Researcher: The target is a GNAT family N-acetyltransferase from Siphonobacter.

Target sequence: MLPVFLIQTIPAQETYSLRHQVLWPDRPLASVKLTDDEQGLHYGAFYEGQLIGVISVFAETSDRFRFRKFAVDASWQGRGVGSALLMEVIAQVRTKKARILWCDARLTARSFYERFGMQMEGEVFYKSEVAYAKYRLEMTSL

Starting minibinder: SRNFYEDLLKRDPREVIRRQKAAFAQMYRRARRDGDPLGMRLAVMTFEDWLPNFRRDVEEYRRRQRRQ

Here is the predicted structure of the unmutated complex.
């Protein structure tokens, strides 16, 4: 039985449209590209071939990972797509023996990340007048 | 662009629930094979959070269709 939506690795270039539409719609498309995209691992969520969510994962050290550009299509937000993407990222970095997984994300997403065991850390900061915080998951031995 | 989520709401909700339950069960079994208790809990939690929201979305969609 096929799942309702599929999580697959994708090239960085396939993330750009959804990064743009969801995160920075008022900026040039080129502005959503990251200098380290070629070293990243990128996931897409697909419903019947349509890309409905993206997340990108980067190693900072052998045991410290960051995800960025976590975006879910507006009509699919709050419907499990983001949760499935983050679960895939957690599973992937665990196979790489990650100690830390972290992100910068909007303060309004705090309850979502806390349900995944990520804790807000440090001071609130602002990007374009939007409040952000760092969220951190400590990957402990099982 | 096109709202593909609404297309999902047009399907038989029992079939959609079966497919999602199977998908999260597969995630759970993978986490168990990998010795990952957090992944196991998250698979269960995510399905249990999703289900009532999906049922609400179906009820709201069907109500809108009847009101016309």
């Amino acid at each position: 039985m096929l799942p309702v939506f599929l999580i697959q690795t994708i090239p960085a270039q396939e993330t750009y449209s959804l990064r743009h539409q969801v995160l920075w719609p008022d900026r040039p498309l080129a502005s959503v590209k990251l200098t380290d995209d070629e070293q990243g691992l990128h996931y897409g969520a697909f419903y019947e071939g349509q890309l409905i969510g993206v997340i990108s994962v980067f190693a900072e050290t052998s045991d410290r990972f960051r995800f960025r550009k976590f975006a879910v299509d507006a009509s699919w937000q709050g419907r499990g797509v983001g949760s499935a993407l983050l679960m895939e990222v957690i599973a992937q970095v665990r196979t790489k023996k990650a100690r830390i997984l972290w992100c910068d994300a909007r303060l309004t997403a705090r309850s979502f990340y806390e349900r995944f065991g990520m804790q807000m850390e440090g001071e609130v900061f602002y990007k374009s007048e939007v409040a952000y915080a760092k969220y951190r998951l400590e990957m402990t031995s099982l | 662009s096109r709202n593909f989520y609404e297309d999902l709401l047009k399907r038989d909700p029992r079939e959609v629930i079966r497919r999602q339950k199977a998908a999260f069960a597969q995630m759970y079994r993978r986490a168990r094979r990998d010795g990952d208790p957090l992944g196991m809990r998250l698979a269960v939690m995510t399905f249990e959070d999703w289900l009532p929201n999906f049922r609400r979305d179906v009820e709201e969609y069907r109500r809108r269709q009847r009101r016309q």

Modeller: All structures and binding outcomes here are computed predictions, not measurements.

Researcher: Does G39L damage binding to the target?

Modeller: It doesn't; predicted binding improves greatly. Gly39, in the binder's third helix, has no steady target contact, whereas leucine rests against the target's Ile90 and Ala91, probably covering a nonpolar patch that glycine leaves bare. Although binder Gln20 loses a hydrogen bond to the target backbone, this mutant becomes the current lead.

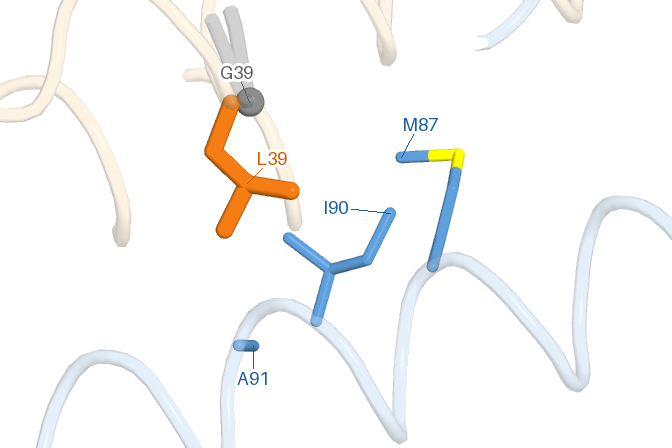
G39L, with the old residue gray, the new one orange, and target Met87, Ile90 and Ala91 blue. Each close-up shows one of several predicted models, with close polar atoms joined by dashes; only those that persist from model to model count as bonds in the text.

Researcher: Were the binder to carry Q20D and D36N, how would it fare against the current lead?

Modeller: Likely far worse, with no reliably predicted complex. In the lead, Gln20 in helix 2 touches target Val4, and the loop residue Asp36 forms a salt bridge with target Arg94. Placing a charge beside valine or neutralizing that bridge could each be responsible.

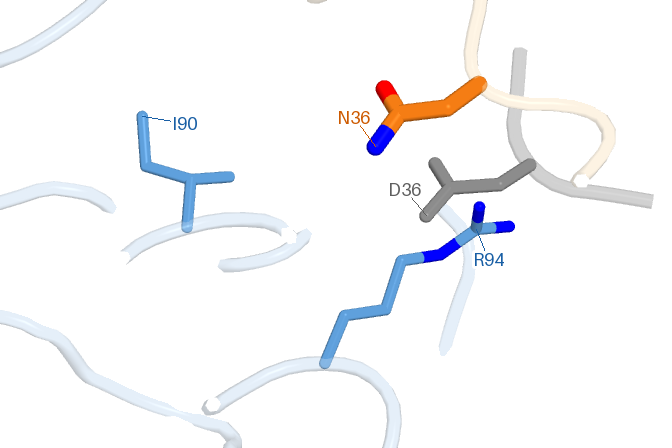
D36N beside target Ile90 and Arg94.

Researcher: How would L42V change engagement with the target?

Modeller: It sharply weakens predicted engagement. Valine in helix 3 keeps leucine's contact with target Phe116 and adds Met87, but binder Phe24 and Thr46 both lose that methionine. The shorter, beta-branched side chain may disturb the surrounding packing, and it suits a helix less well.

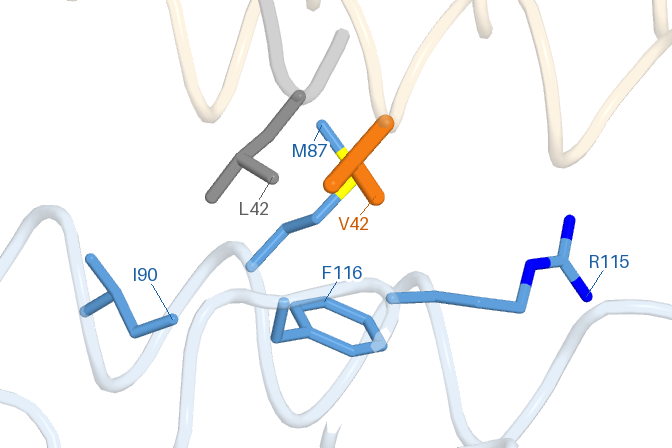
L42V among target Met87, Ile90, Arg115 and Phe116.

Researcher: Do A22G and D49P damage binding?

Modeller: They do; predicted binding suffers badly, and the binder's placement becomes uncertain. Ala22 in helix 2 only grazes target Met1, while Asp49 in helix 3 pairs with target Arg115. Proline removes that charge, and both new residues tend to destabilize helices.

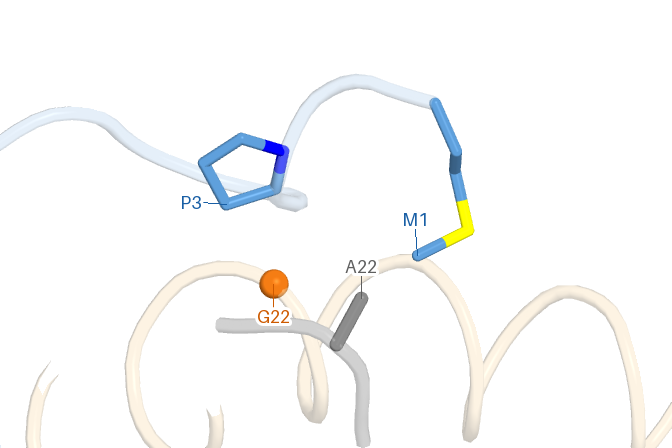
A22G near target Met1 and Pro3.

Researcher: How would a mutant with Q20F and M45Y fare?

Modeller: Likely far worse than the current lead. Phe20 keeps target Val4 and adds Phe5. In helix 3, Met45 lies against target Arg115 and Phe116, but tyrosine retains only the arginine. Either ring may fit poorly; their effects can't be separated.

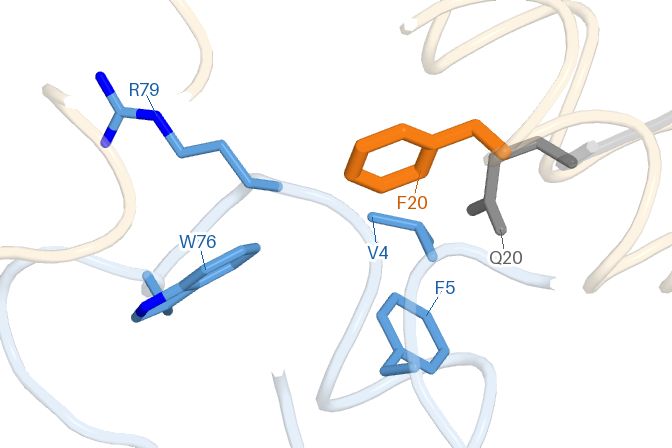
Q20F with target Val4, Phe5, Trp76 and Arg79.

Researcher: How would Y5H change engagement?

Modeller: It greatly weakens modelled engagement. Tyr5 in helix 1 lies against target Trp76 and Arg79. Histidine keeps both and adds a hydrogen bond to the arginine, while binder Leu38 loses target Leu142. The larger tyrosine ring may matter more than the extra bond.

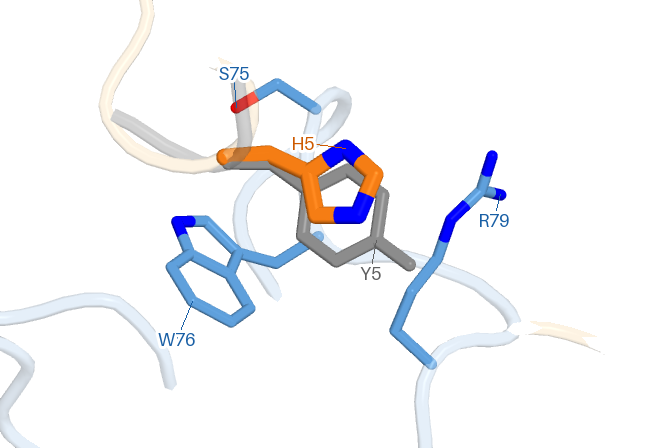
Y5H beside target Ser75, Trp76 and Arg79.

Researcher: Do Y5S and R30Y harm binding?

Modeller: They do; predicted binding is far poorer, with no dependable bound arrangement. Serine removes the ring that meets target Trp76 and Arg79, and replacing Arg30 in helix 2 removes the charge paired with target Glu88. Either loss could matter.

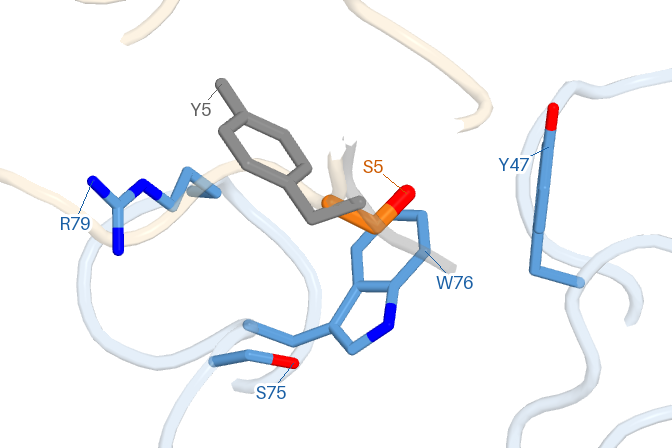
Y5S laid onto the earlier design's pose, with target Tyr47, Ser75, Trp76 and Arg79.

Researcher: Were the binder to carry Q20I and L39I, how would it compare?

Modeller: Likely far worse. Ile20 adds target Phe5 to the Val4 contact, and Ile39 meets target Ile90 and Ala91 as leucine does. The contacts don't explain the drop, though two beta-branched residues may sit awkwardly in these helices.

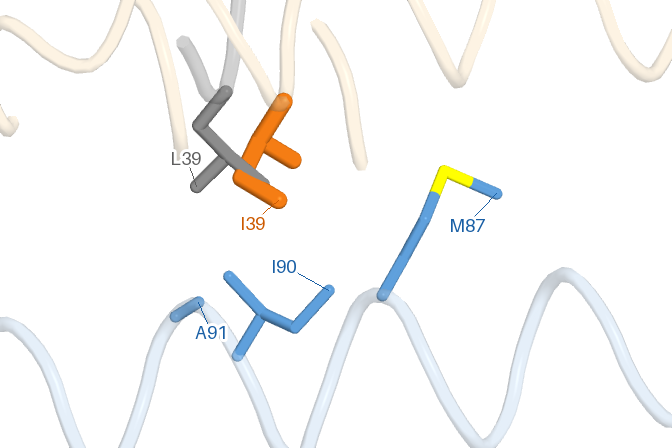
L39I against target Met87, Ile90 and Ala91.

Researcher: What would L8Y do to engagement?

Modeller: It weakens predicted engagement severely. Both side chains reach from helix 1 to target Val4, Tyr47 and Trp76, but with tyrosine, binder Arg19 loses its hydrogen bond to the backbone of target Pro3. The site may be too snug for a ring.

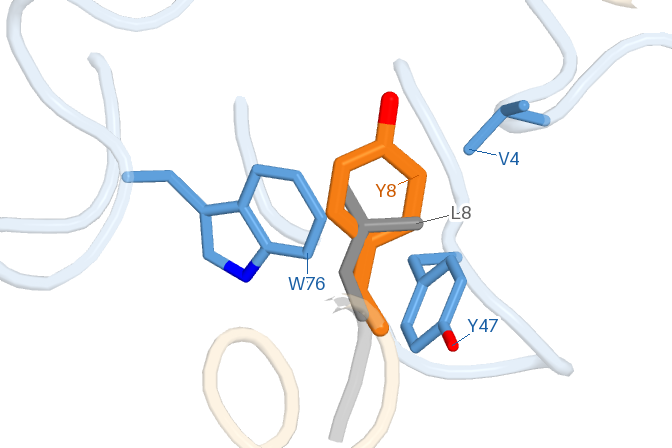
L8Y among target Val4, Tyr47 and Trp76.

Researcher: Do D7N and A43G damage binding?

Modeller: They do; computed binding suffers heavily, and no convincing complex emerges. Asp7 in helix 1 only brushes target Tyr47, as Ala43 in helix 3 does target Met87. Such light contacts explain little, although glycine might loosen the helix.

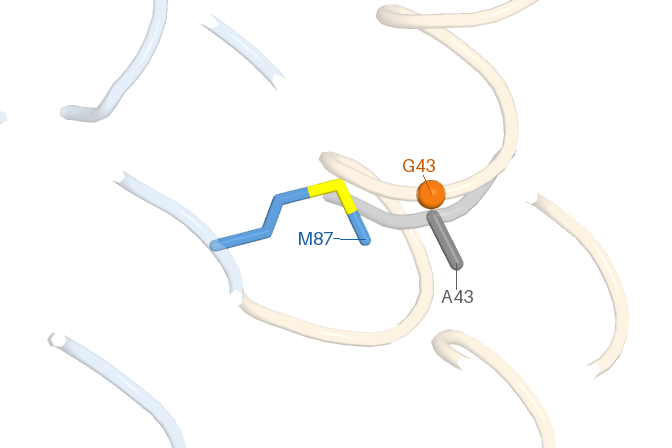
A43G near target Met87.

Researcher: How would the binder fare with F4I and L42V?

Modeller: Likely worse than the current lead. Ile4, in the opening loop, keeps phenylalanine's contacts with target Tyr47, Gln50 and Trp76. Val42 again gains target Met87 as binder Thr46 loses it. The drop is smaller than for L42V alone, so F4I may compensate partly, perhaps through a new hydrogen bond from binder Tyr5 to target Arg79.

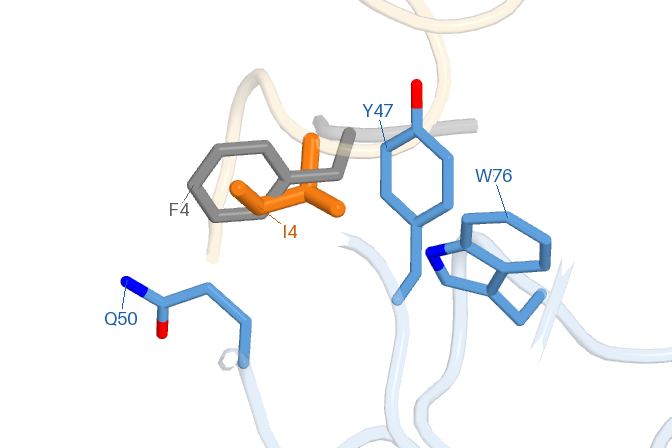
F4I beside target Tyr47, Gln50 and Trp76.

Researcher: How would E15K and L38F change engagement?

Modeller: They strengthen predicted engagement, and both enter the current lead. Glu15 in helix 2 skims target Met1, while lysine has no steady partner. In helix 3, Leu38 meets target Arg94, Leu137 and Leu142, and phenylalanine keeps the first two. Its broad face may cover them better, but the charge reversal could also contribute.

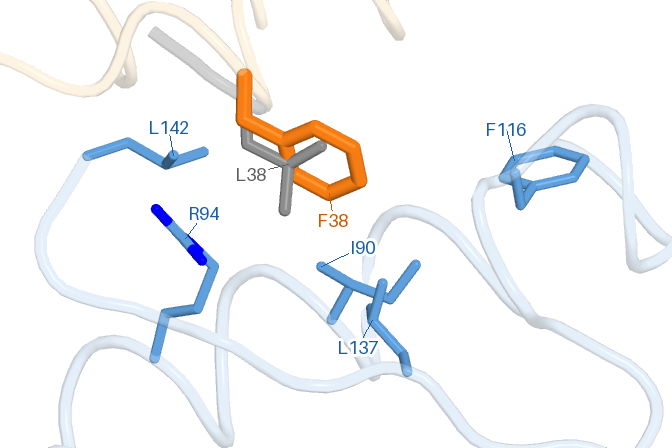
L38F among target Ile90, Arg94, Phe116, Leu137 and Leu142.

Researcher: Does F4W damage binding?

Modeller: It doesn't; predicted binding holds steady. Tryptophan touches target Tyr47, Gln50 and Trp76 just as phenylalanine does, and binder Asp7 gains packing against that tyrosine. The larger ring brings no clear benefit, so Phe4 stays.

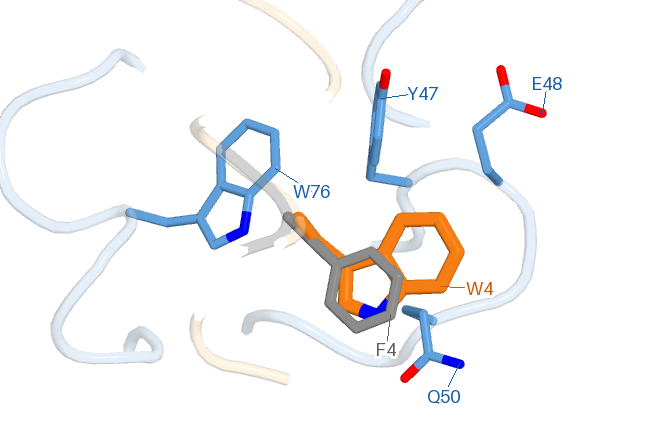
F4W with target Tyr47, Glu48, Gln50 and Trp76.

Researcher: Were the binder to carry D7K and L8F, how would it fare?

Modeller: Likely far worse. Lys7 gives up aspartate's hydrogen bond to target Tyr47. Phe8 keeps leucine's partners, but binder Arg19 loses its hold on target Pro3 and Val4. The resemblance to L8Y suggests crowding, though D7K may share the blame.

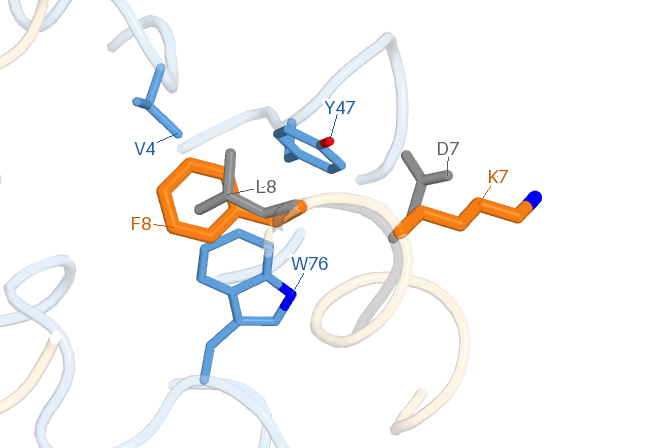
L8F and D7K near target Val4, Tyr47 and Trp76.

Researcher: How would F24Y and R67Q alter engagement?

Modeller: They strengthen modelled engagement, and this mutant becomes the current lead. Position 24 in helix 2 meets target Met87 with either ring, and position 67 in helix 3 has no steady contact either way. Elsewhere, binder Asn3 gains hydrogen bonds to target Gln50 and packing on Tyr47, while binder Phe4 leaves target Gln50 and Trp76. The local contacts don't reveal which mutation helps.

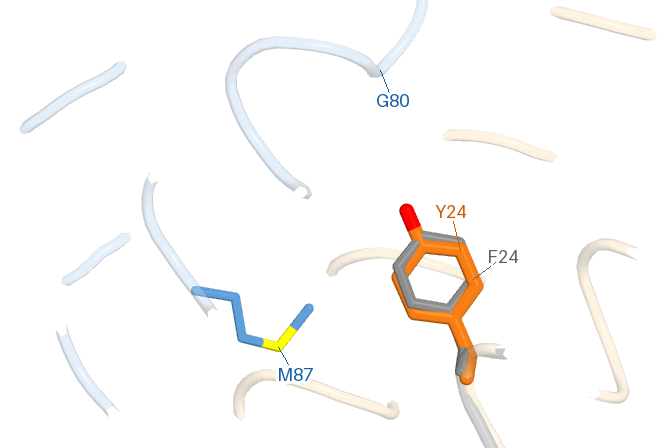
F24Y beside target Gly80 and Met87.

Researcher: Does F4S hurt binding?

Modeller: It doesn't; predicted binding is stable. Phe4 now rests on target Ser75, and serine only brushes that area. Binder Tyr5 loses a backbone hydrogen bond there, while binder Asp7 and Leu8 gain hydrogen bonds to target Tyr47. The ring seems dispensable in this lead, which stays unchanged.

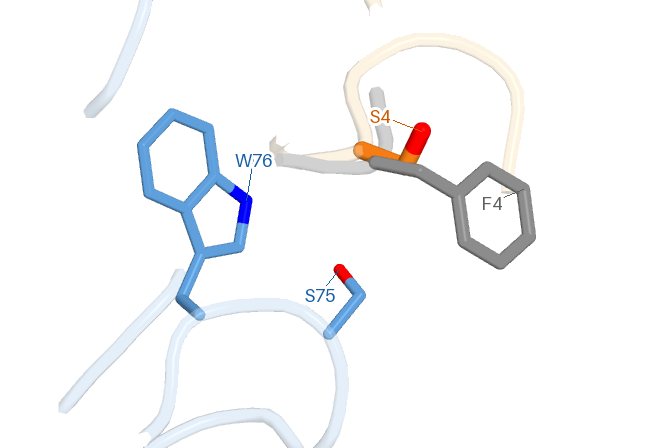
F4S near target Ser75 and Trp76.

Researcher: How would a binder carrying F4M and Q20M compare?

Modeller: Likely on par with the current lead, so neither is kept. Met4 touches target Trp76 instead of Ser75, and Met20 preserves glutamine's present contacts with target Val4 and Phe5. Binder Asn3 loses its bonds to target Gln50 as binder Asp7 gains one to target Tyr47. Flexible, unbranched methionine plausibly mimics glutamine's shape.

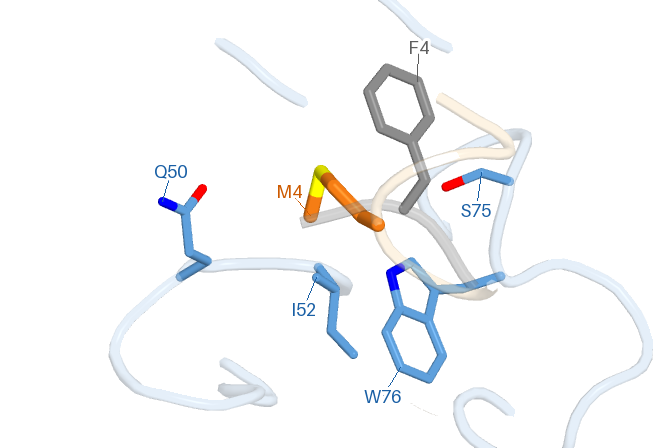
F4M with target Gln50, Ile52, Ser75 and Trp76.

Researcher: How would R18A and T46G change engagement?

Modeller: They leave predicted engagement about the same, and the lead stands. Ala18 in helix 2 still reaches target Met1. Thr46 in helix 3 meets target Met87 and Phe116, whereas glycine scarcely reaches the methionine. Binder Met45 picks up target Phe116, which may compensate.

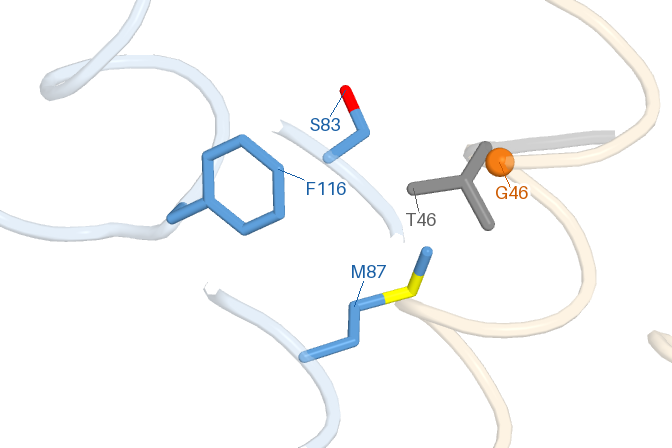
T46G near target Ser83, Met87 and Phe116.

Researcher: Do L8Y and R11L damage binding?

Modeller: They do; predicted binding falls steeply. Tyr8 keeps target Val4, Tyr47 and Trp76, but leucine in the following loop cannot make Arg11's hydrogen bond to target Tyr47. Binder Asn3 also loses its bonds to target Gln50. L8Y is costly alone in an earlier lead, so R11L's share is unclear.

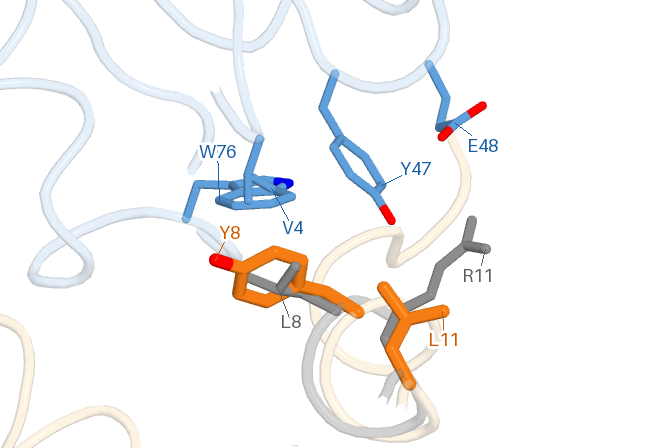
L8Y and R11L with target Val4, Tyr47, Glu48 and Trp76.

Researcher: Which design is best overall?

Modeller: The one carrying E15K, F24Y, L38F, G39L and R67Q. Its complex is confidently modelled, and it is predicted to bind far better than the start.

Final sequence: SRNFYEDLLKRDPRKVIRRQKAAYAQMYRRARRDGDPFLMRLAVMTFEDWLPNFRRDVEEYRRRQRQQ

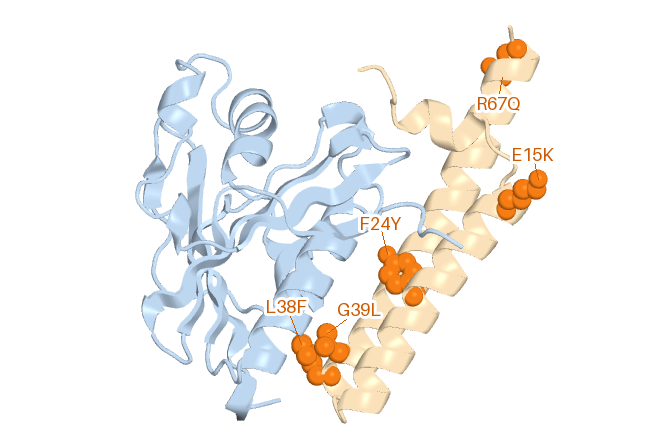
The final complex, with the target pale blue, the binder pale orange and the side chains that differ from the start as orange spheres.

Researcher: What does this target want from a binder?

Modeller: The predictions favor nonpolar coverage of the target surface around Met87, Ile90, Ala91 and Phe116. Binder Leu39 is the clearest gain, and position 42 prefers leucine to valine. Phe38 and Tyr24 suit this face too, though each arrives with a second mutation. Around target Val4, Tyr47, Trp76 and Arg79, the predictions favor tyrosine at binder position 5 and leucine at 8, with a flexible, unbranched residue at 20.

The favored design also pairs binder Arg30 with target Glu88, and binder Asp36, Asp49 and Asp57 with target Arg94, Arg115 and Arg79 respectively, although no mutant isolates these salt bridges. Binder position 4 is permissive, and 18 and 46 tolerate being trimmed together. The predictions argue against rings at 8 and smaller residues at 5 and, from paired mutations only, against proline at 49 or glycine at 22 or 43.